A tryptophan on a helix of limonene-1,2-epoxide hydrolase, from Mycobacterium, is the landmark of this target site, a mostly helical surface that mixes nonpolar and charged side chains. The binder is a nanobody. All structures and outcomes here are computed rather than measured, so read every effect on binding as a prediction.

Target sequence: MLEEERLTRQMIALWESGVDGIIEAFQWYCAPDVKWINTGIPSVEGLDNCVEFLRVQARAWKFHSTRVDIRSLLAAPGLVMIERVDRVFDADGTEIFGAPVVGVLEWADGKITQWRDYFDPGPLLSIGQLE

Starting nanobody: QVQLVESGGALVQPGGSLRLSCAASGFTISVLIMRWYRQAPGKEREWVAGILNDGDRTSYEDSVKGRFTISRDDARNTVYLQMNSLKPEDTAVYYCAAVFLVDERTARLAYYWGQGTQVTVSS

Predicted starting complex, target first:
């Protein structure tokens, strides 16, 4: 197993620990100048901005935790591609939303430098969570 | 065979300090994260601090930042929580948790819990 794959699996697993776990994952595995790209919204640049974005989204959605069901993962030096379903839960354990996502993670020196998530934004736009 | 034994809980006055210890034994798999949690009477258990198995990366709940420090001693298989500037609000049973990946291929966590140690901050 390549180092990038191992780090990606560890980082994704932290999402199950709740919002604080997702923030830990970004703080521990992302470069300070990371670029985070999500379909249908402007990119978020810089680790501090990513953390702030996550805190804002957690309050807006009232989400508590995420479960990631990995479908496929391919790794090469400096690059991981991951097909997954991101499932989001509230504090009562009720699933709020689940979306298939294909992500491309660029790794350098043990840190994510760019994270590009591709998904259908239509369901999120219909419930008013993407603008 | 897996054991986590917390110690160091005590009654202390506001402004005081305590150091909690969590001795780990019997693990046959690589532990990814060691964490401290706490549970006050009538409340749900909450995360306090974590330390990644690289020994350098730490994280803290906002209300304890700057007052609490998590650390580890690999030679003793022990994780510590140094608690300074203690407040009555810090009164809780403190639990140590070992957090690991279920296997190399999974993005799933599993937990082992200690029995807890009581910290009471009172005049």
């Amino acid at each position: 197993m390549l180092e990038e794959e191992r780090l990606t699996r560890q980082m994704i697993a932290l999402w199950e620990s709740g919002v604080d776990g997702i923030i830990e994952a970004f703080q521990w595995y992302c470069a300070p100048d990371v670029k985070w790209i999500n379909t249908g919204i402007p990119s978020v640049e810089g680790l501090d901005n990513c953390v702030e974005f996550l805190r804002v989204q957690a309050r807006a959605w009232k989400f508590h935790s995420t479960r990631v069901d990995i479908r496929s993962l391919l790794a090469a030096p400096g690059l991981v591609m991951i097909e997954r379903v991101d499932r989001v839960f509230d504090a009562d354990g009720t699933e709020i939303f689940g979306a298939p996502v294909v992500g491309v993670l660029e790794w350098a020196d043990g840190k994510i430098t760019q994270w590009r998530d591709y998904f259908d934004p239509g369901p999120l736009l219909s419930i008013g969570q993407l603008e | 065979q897996v054991q986590l034994v917390e110690s160091g809980g005590a009654l202390v006055q506001p402004g005081g300090s305590l150091r909690l210890s969590c001795a780990a034994s019997g693990f046959t798999i690589s532990v990814l994260i060691m964490r401290w949690y706490r549970q006050a009477p009538g409340k749900e258990r909450e995360w306090v601090a974590g330390i990644l198995n690289d020994g350098d990366r730490t994280s803290y709940e906002d209300s304890v930042k700057g007052r609490f420090t998590i650390s580890r001693d690999d030679a003793r298989n022990t994780v510590y929580l140094q608690m300074n500037s203690l407040k009555p609000e810090d009164t809780a049973v403190y639990y140590c948790a070992a957090v690991f990946l279920v296997d190399e291929r999974t993005a799933r966590l599993a937990y082992y819990w200690g029995q807890g140690t009581q910290v009471t901050v009172s005049s």

Numbering runs sequentially along each chain, with no antibody scheme. At the start, the nanobody's I33, L52, R57 and S59 surround that tryptophan, target W28. Binder R35 reaches target S17 and E24, while CDR3 lies along the target from R9 to S17. Each variant mutates the parent, meaning the best nanobody so far, and is compared with it.

The first variant combines L52→N in CDR2 with R105→Y in CDR3, and predicted binding is stronger. N52 rests against target W28, as the leucine did. Y105 keeps a backbone hydrogen bond to target R9 and now packs against it too, plausibly because an aromatic ring suits an arginine neighbor better than another positive charge does. Binder R57 also gains contacts with target Y29 and G110. The credit cannot be divided here, and both mutations enter the parent.

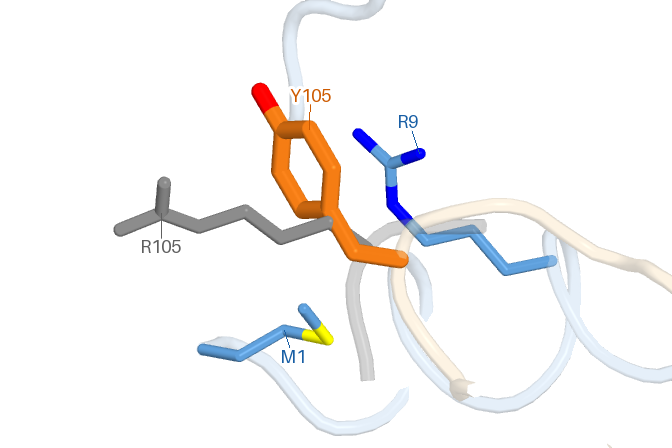
R105→Y is shown near target M1 and R9, with the old side chain gray, the new one orange and target residues blue. Here and below, any dashes link polar atoms that lie close in one sampled model; the text counts only contacts that most of the models share.

L101→I in CDR3 leaves predicted affinity about the same. Either side chain lies against target Q10, so moving the branch point seems to matter little here. The parent keeps its leucine.

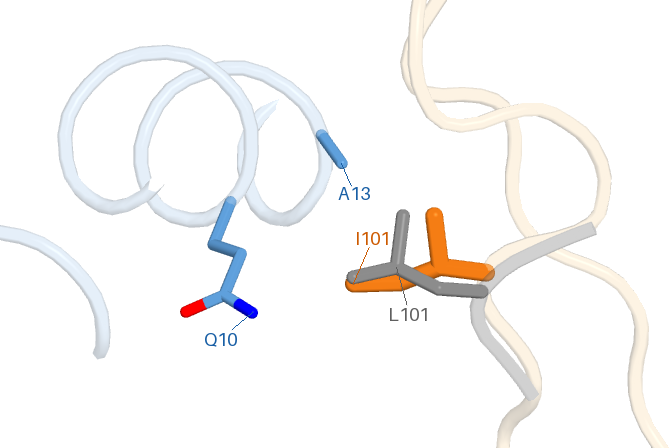
L101→I is shown beside target Q10 and A13.

I33→V in CDR1 and Y105→R in CDR3 together are predicted to weaken binding greatly. The shorter valine still reaches target W28. Arginine at 105 preserves the backbone hydrogen bond to target R9, but replaces the ring's packing with a close approach of like charges. Binder S59 also loses its hydrogen bond to target E24. Repulsion is a reasonable suspect, although the valine may contribute.

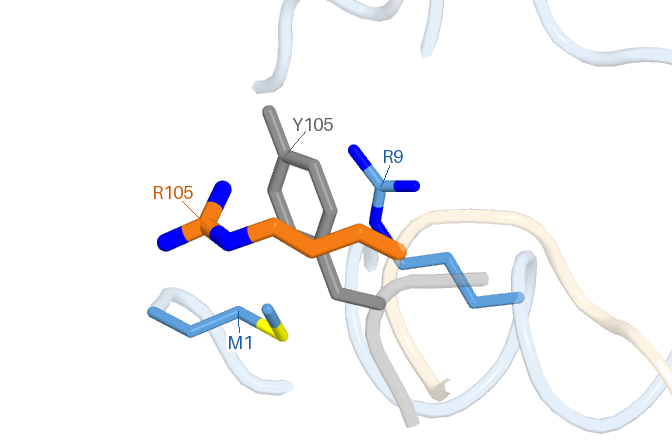
Y105→R is shown with target M1 and R9.

With R57→Y in CDR2 and Y105→E in CDR3, predicted affinity falls steeply. In the parent, R57 hydrogen bonds to the backbone of target W28 and G110 and lies against W28 and Y29. Glutamate at 105 might look like a natural partner for target R9, but the variant cannot be placed reliably on the target, so neither that pairing nor the blame can be established.

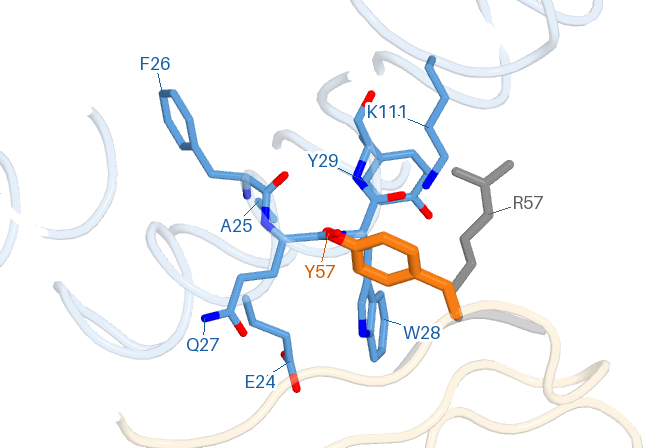
R57→Y is overlaid on the parent's pose, near target Q27, W28, Y29 and K111.

Y105→Q, on its own, is predicted to weaken binding. Glutamine only grazes target R9 and I70, whereas tyrosine offers R9 both packing and a backbone hydrogen bond. This single mutation shows that the tyrosine matters, perhaps because its broad ring holds this part of CDR3 against the helix.

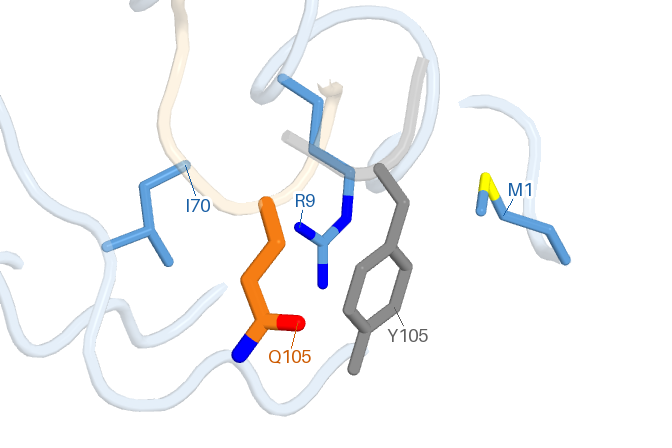
Y105→Q is shown among target M1, R9 and I70.

A variant carrying I33→A in CDR1 and N52→L in CDR2 is predicted to bind far more weakly. Both positions still touch target W28, and the leucine also reaches Y29. The losses appear nearby: binder R57 leaves target Y29, and binder T58 and S59 lose hydrogen bonds to target W28 and E24, respectively. Redistributing bulk around the tryptophan may unsettle the rest of CDR2, though either mutation could be responsible.

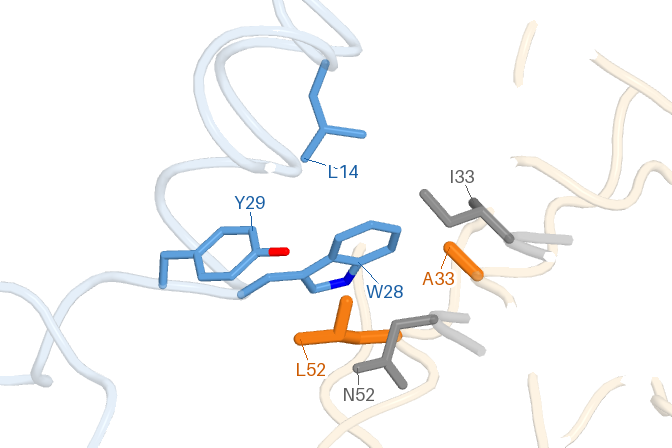
I33→A and N52→L are shown with target L14, W28 and Y29.

Pairing I51→F in CDR2 with E104→R in CDR3 makes predicted binding much weaker. In the parent, I51 merely brushes target W28, as E104 does target R6 and R9. The variant has no dependable modeled pose. Phenylalanine might crowd the nanobody's own structure, and arginine might be repelled by those target arginines, but both ideas are conjecture.

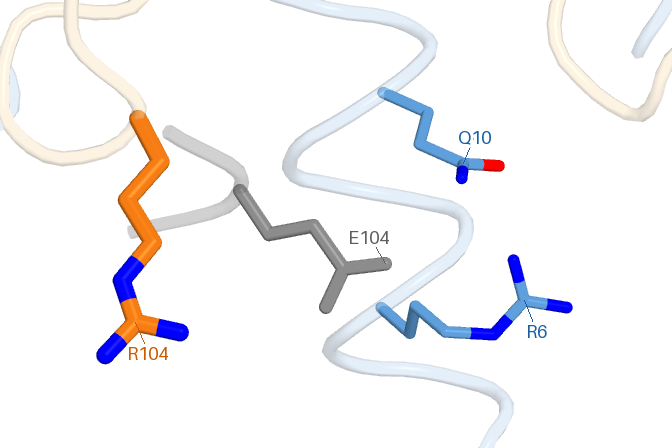
E104→R is superimposed on the parent's pose, beside target R6 and Q10.

When F100→D and L101→I are made together in CDR3, predicted affinity rises. I101 now touches target A13 as well as Q10, while neither residue at 100 makes a lasting target contact. Since L101→I alone makes no real difference, the gain appears to need the aspartate, by itself or with the isoleucine. It may act indirectly, through the loop's shape. Both mutations are carried forward.

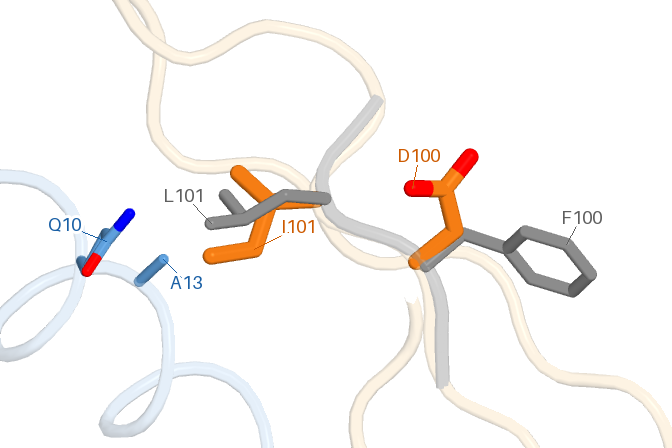
F100→D and L101→I are shown with target Q10 and A13.

A107→G, also in CDR3, is predicted to strengthen binding. Alanine sits against target I12 and A13, whereas glycine only skims A13 and E16, and binder R108 loses its salt bridge to target E16. The contacts therefore do not explain the gain. Glycine permits backbone angles that other residues disfavor, which might let the loop settle with less strain. This variant becomes the parent.

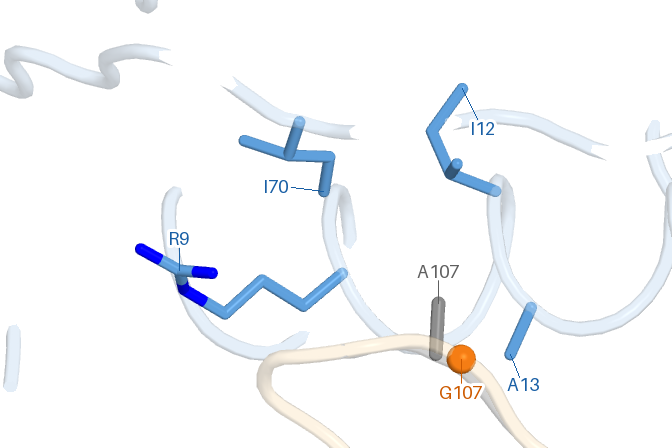
A107→G is shown near target R9, I12, A13 and I70.

At the next CDR3 position, R108→Y makes predicted affinity fall sharply. The parent's arginine has only marginal contact with target E16, and tyrosine is similarly peripheral to target E16 and R67, so direct contacts offer little explanation. Arginine may supply a favorable charge near the glutamate or help organize the loop.

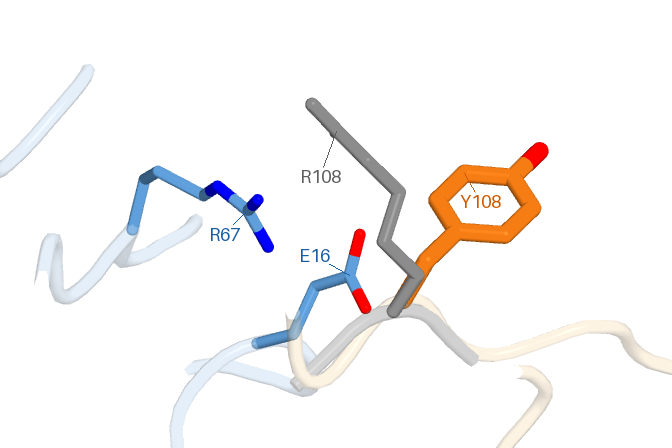
R108→Y is shown with target E16 and R67.

Predicted binding is weaker with the CDR3 pair G107→V and L109→I.

The valine restores packing against target I12 and A13. Isoleucine at 109 touches target A13 and L14, but gives up the leucine's packing and backbone hydrogen bond with E16. Both new residues branch close to the backbone and may constrain the loop, although their effects are not separated.

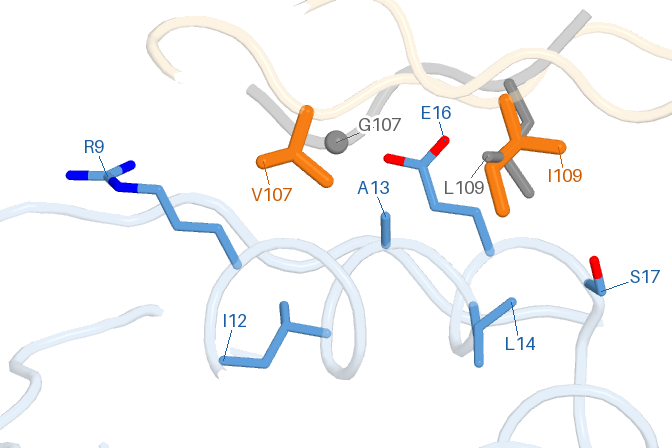
G107→V and L109→I are shown along target I12, A13, L14 and E16.

R35→I in CDR1 is predicted to weaken binding severely. The arginine hydrogen bonds to target S17 and forms a salt bridge with target E24, tying two parts of the site together. A short hydrocarbon side chain can do neither, which probably explains why no convincing bound arrangement emerges.

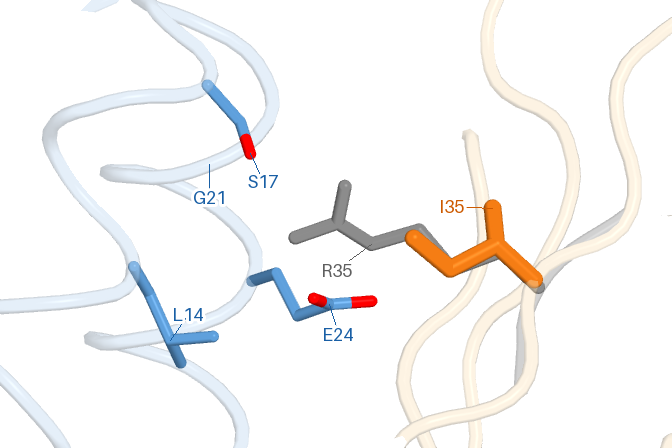
R35→I is laid onto the parent's pose, among target L14, S17, G21 and E24.

With L109→Y in CDR3, the nanobody is predicted to bind much more weakly. Leucine fits against target A13 and E16 while making a backbone hydrogen bond to E16. The variant's placement is too uncertain to read contacts from, but a large, rigid ring may simply not fit so close to the helix.

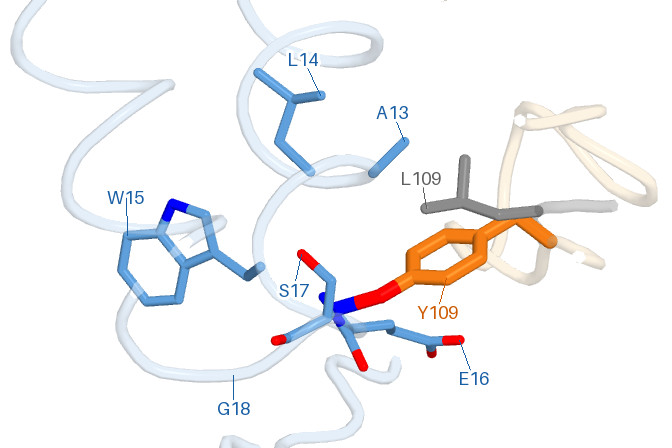
L109→Y is shown beside the target stretch from A13 to G18.

T58→Y and S59→L, neighbors in CDR2, bring a large fall in predicted affinity. Position 58 stays at the fringe of the interface. Leucine at 59 still lies against target Q27 and W28, but serine's hydrogen bonds to E24 and W28 are gone. The nanobody shifts, and its R57 loses target Y29 and G110. Removing the small hydroxyl side chain is a plausible cause, though added bulk at 58 could also matter.

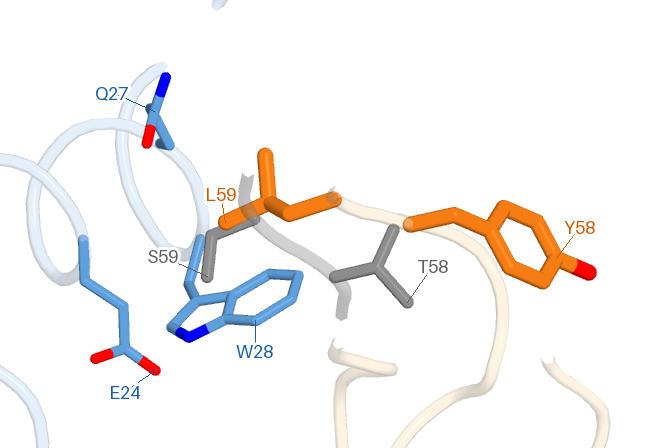
T58→Y and S59→L are shown with target E24, Q27 and W28.

For R57→E in CDR2 combined with L109→I in CDR3, predicted binding is far weaker. Glutamate turns a like-charge encounter with target K111 into a salt bridge, yet loses the hydrogen bonds to the backbone of target W28 and G110, along with the Y29 contact. I109 retains the leucine's contacts this time, so suspicion falls mainly on position 57, without proof. A new salt bridge need not repay what it displaces.

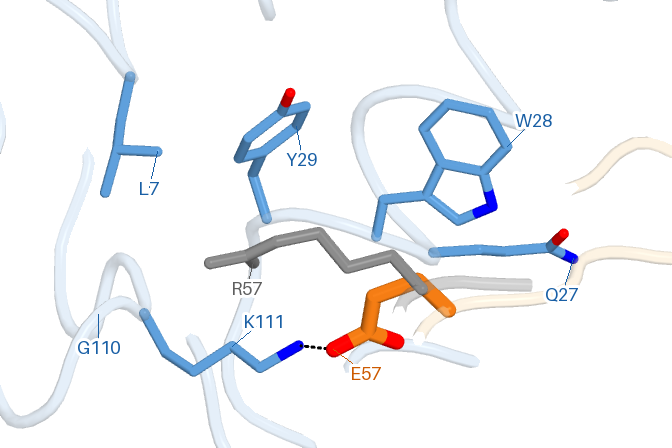
R57→E is shown near target W28, Y29, G110 and K111.

The best design overall carries L52→N, F100→D, L101→I, R105→Y and A107→G. It is predicted to bind far more tightly than the starting nanobody, and its interface is modeled with confidence.

Final sequence: QVQLVESGGALVQPGGSLRLSCAASGFTISVLIMRWYRQAPGKEREWVAGINNDGDRTSYEDSVKGRFTISRDDARNTVYLQMNSLKPEDTAVYYCAAVDIVDEYTGRLAYYWGQGTQVTVSS

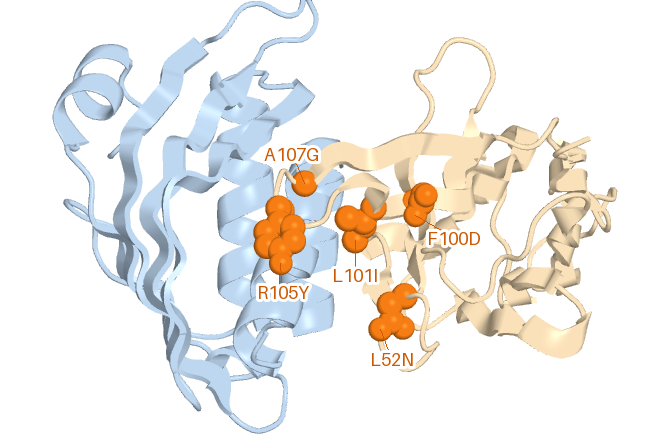
The final complex is shown with the target pale blue, the binder pale orange and side chains that differ from the start as orange spheres.

For this target, the predictions favor a binder that surrounds W28 with both packing and hydrogen bonds. Binder I33 and N52 touch the tryptophan, a long hydrogen bond donor, R57, reaches the target backbone, and a small polar residue, S59, bonds to target E24 and W28. The evidence for these preferences comes from paired mutations. A single mutation supports arginine at binder position 35, bridging target S17 and E24, which binder Y111 and W47 respectively also engage.

Along the target helix from R9 to S17, the predictions favor an aromatic ring at binder position 105 and medium-sized aliphatic side chains at 101 and 109, with leucine the safest choice at 109. They also favor D100, G107 and R108 in CDR3, despite scant direct contact. The changes to avoid are bulky rings at 108 or 109, probably positive charge next to target R9, and trading the hydrogen bonds of binder positions 35, 57 and 59 for nonpolar bulk or a tempting salt bridge.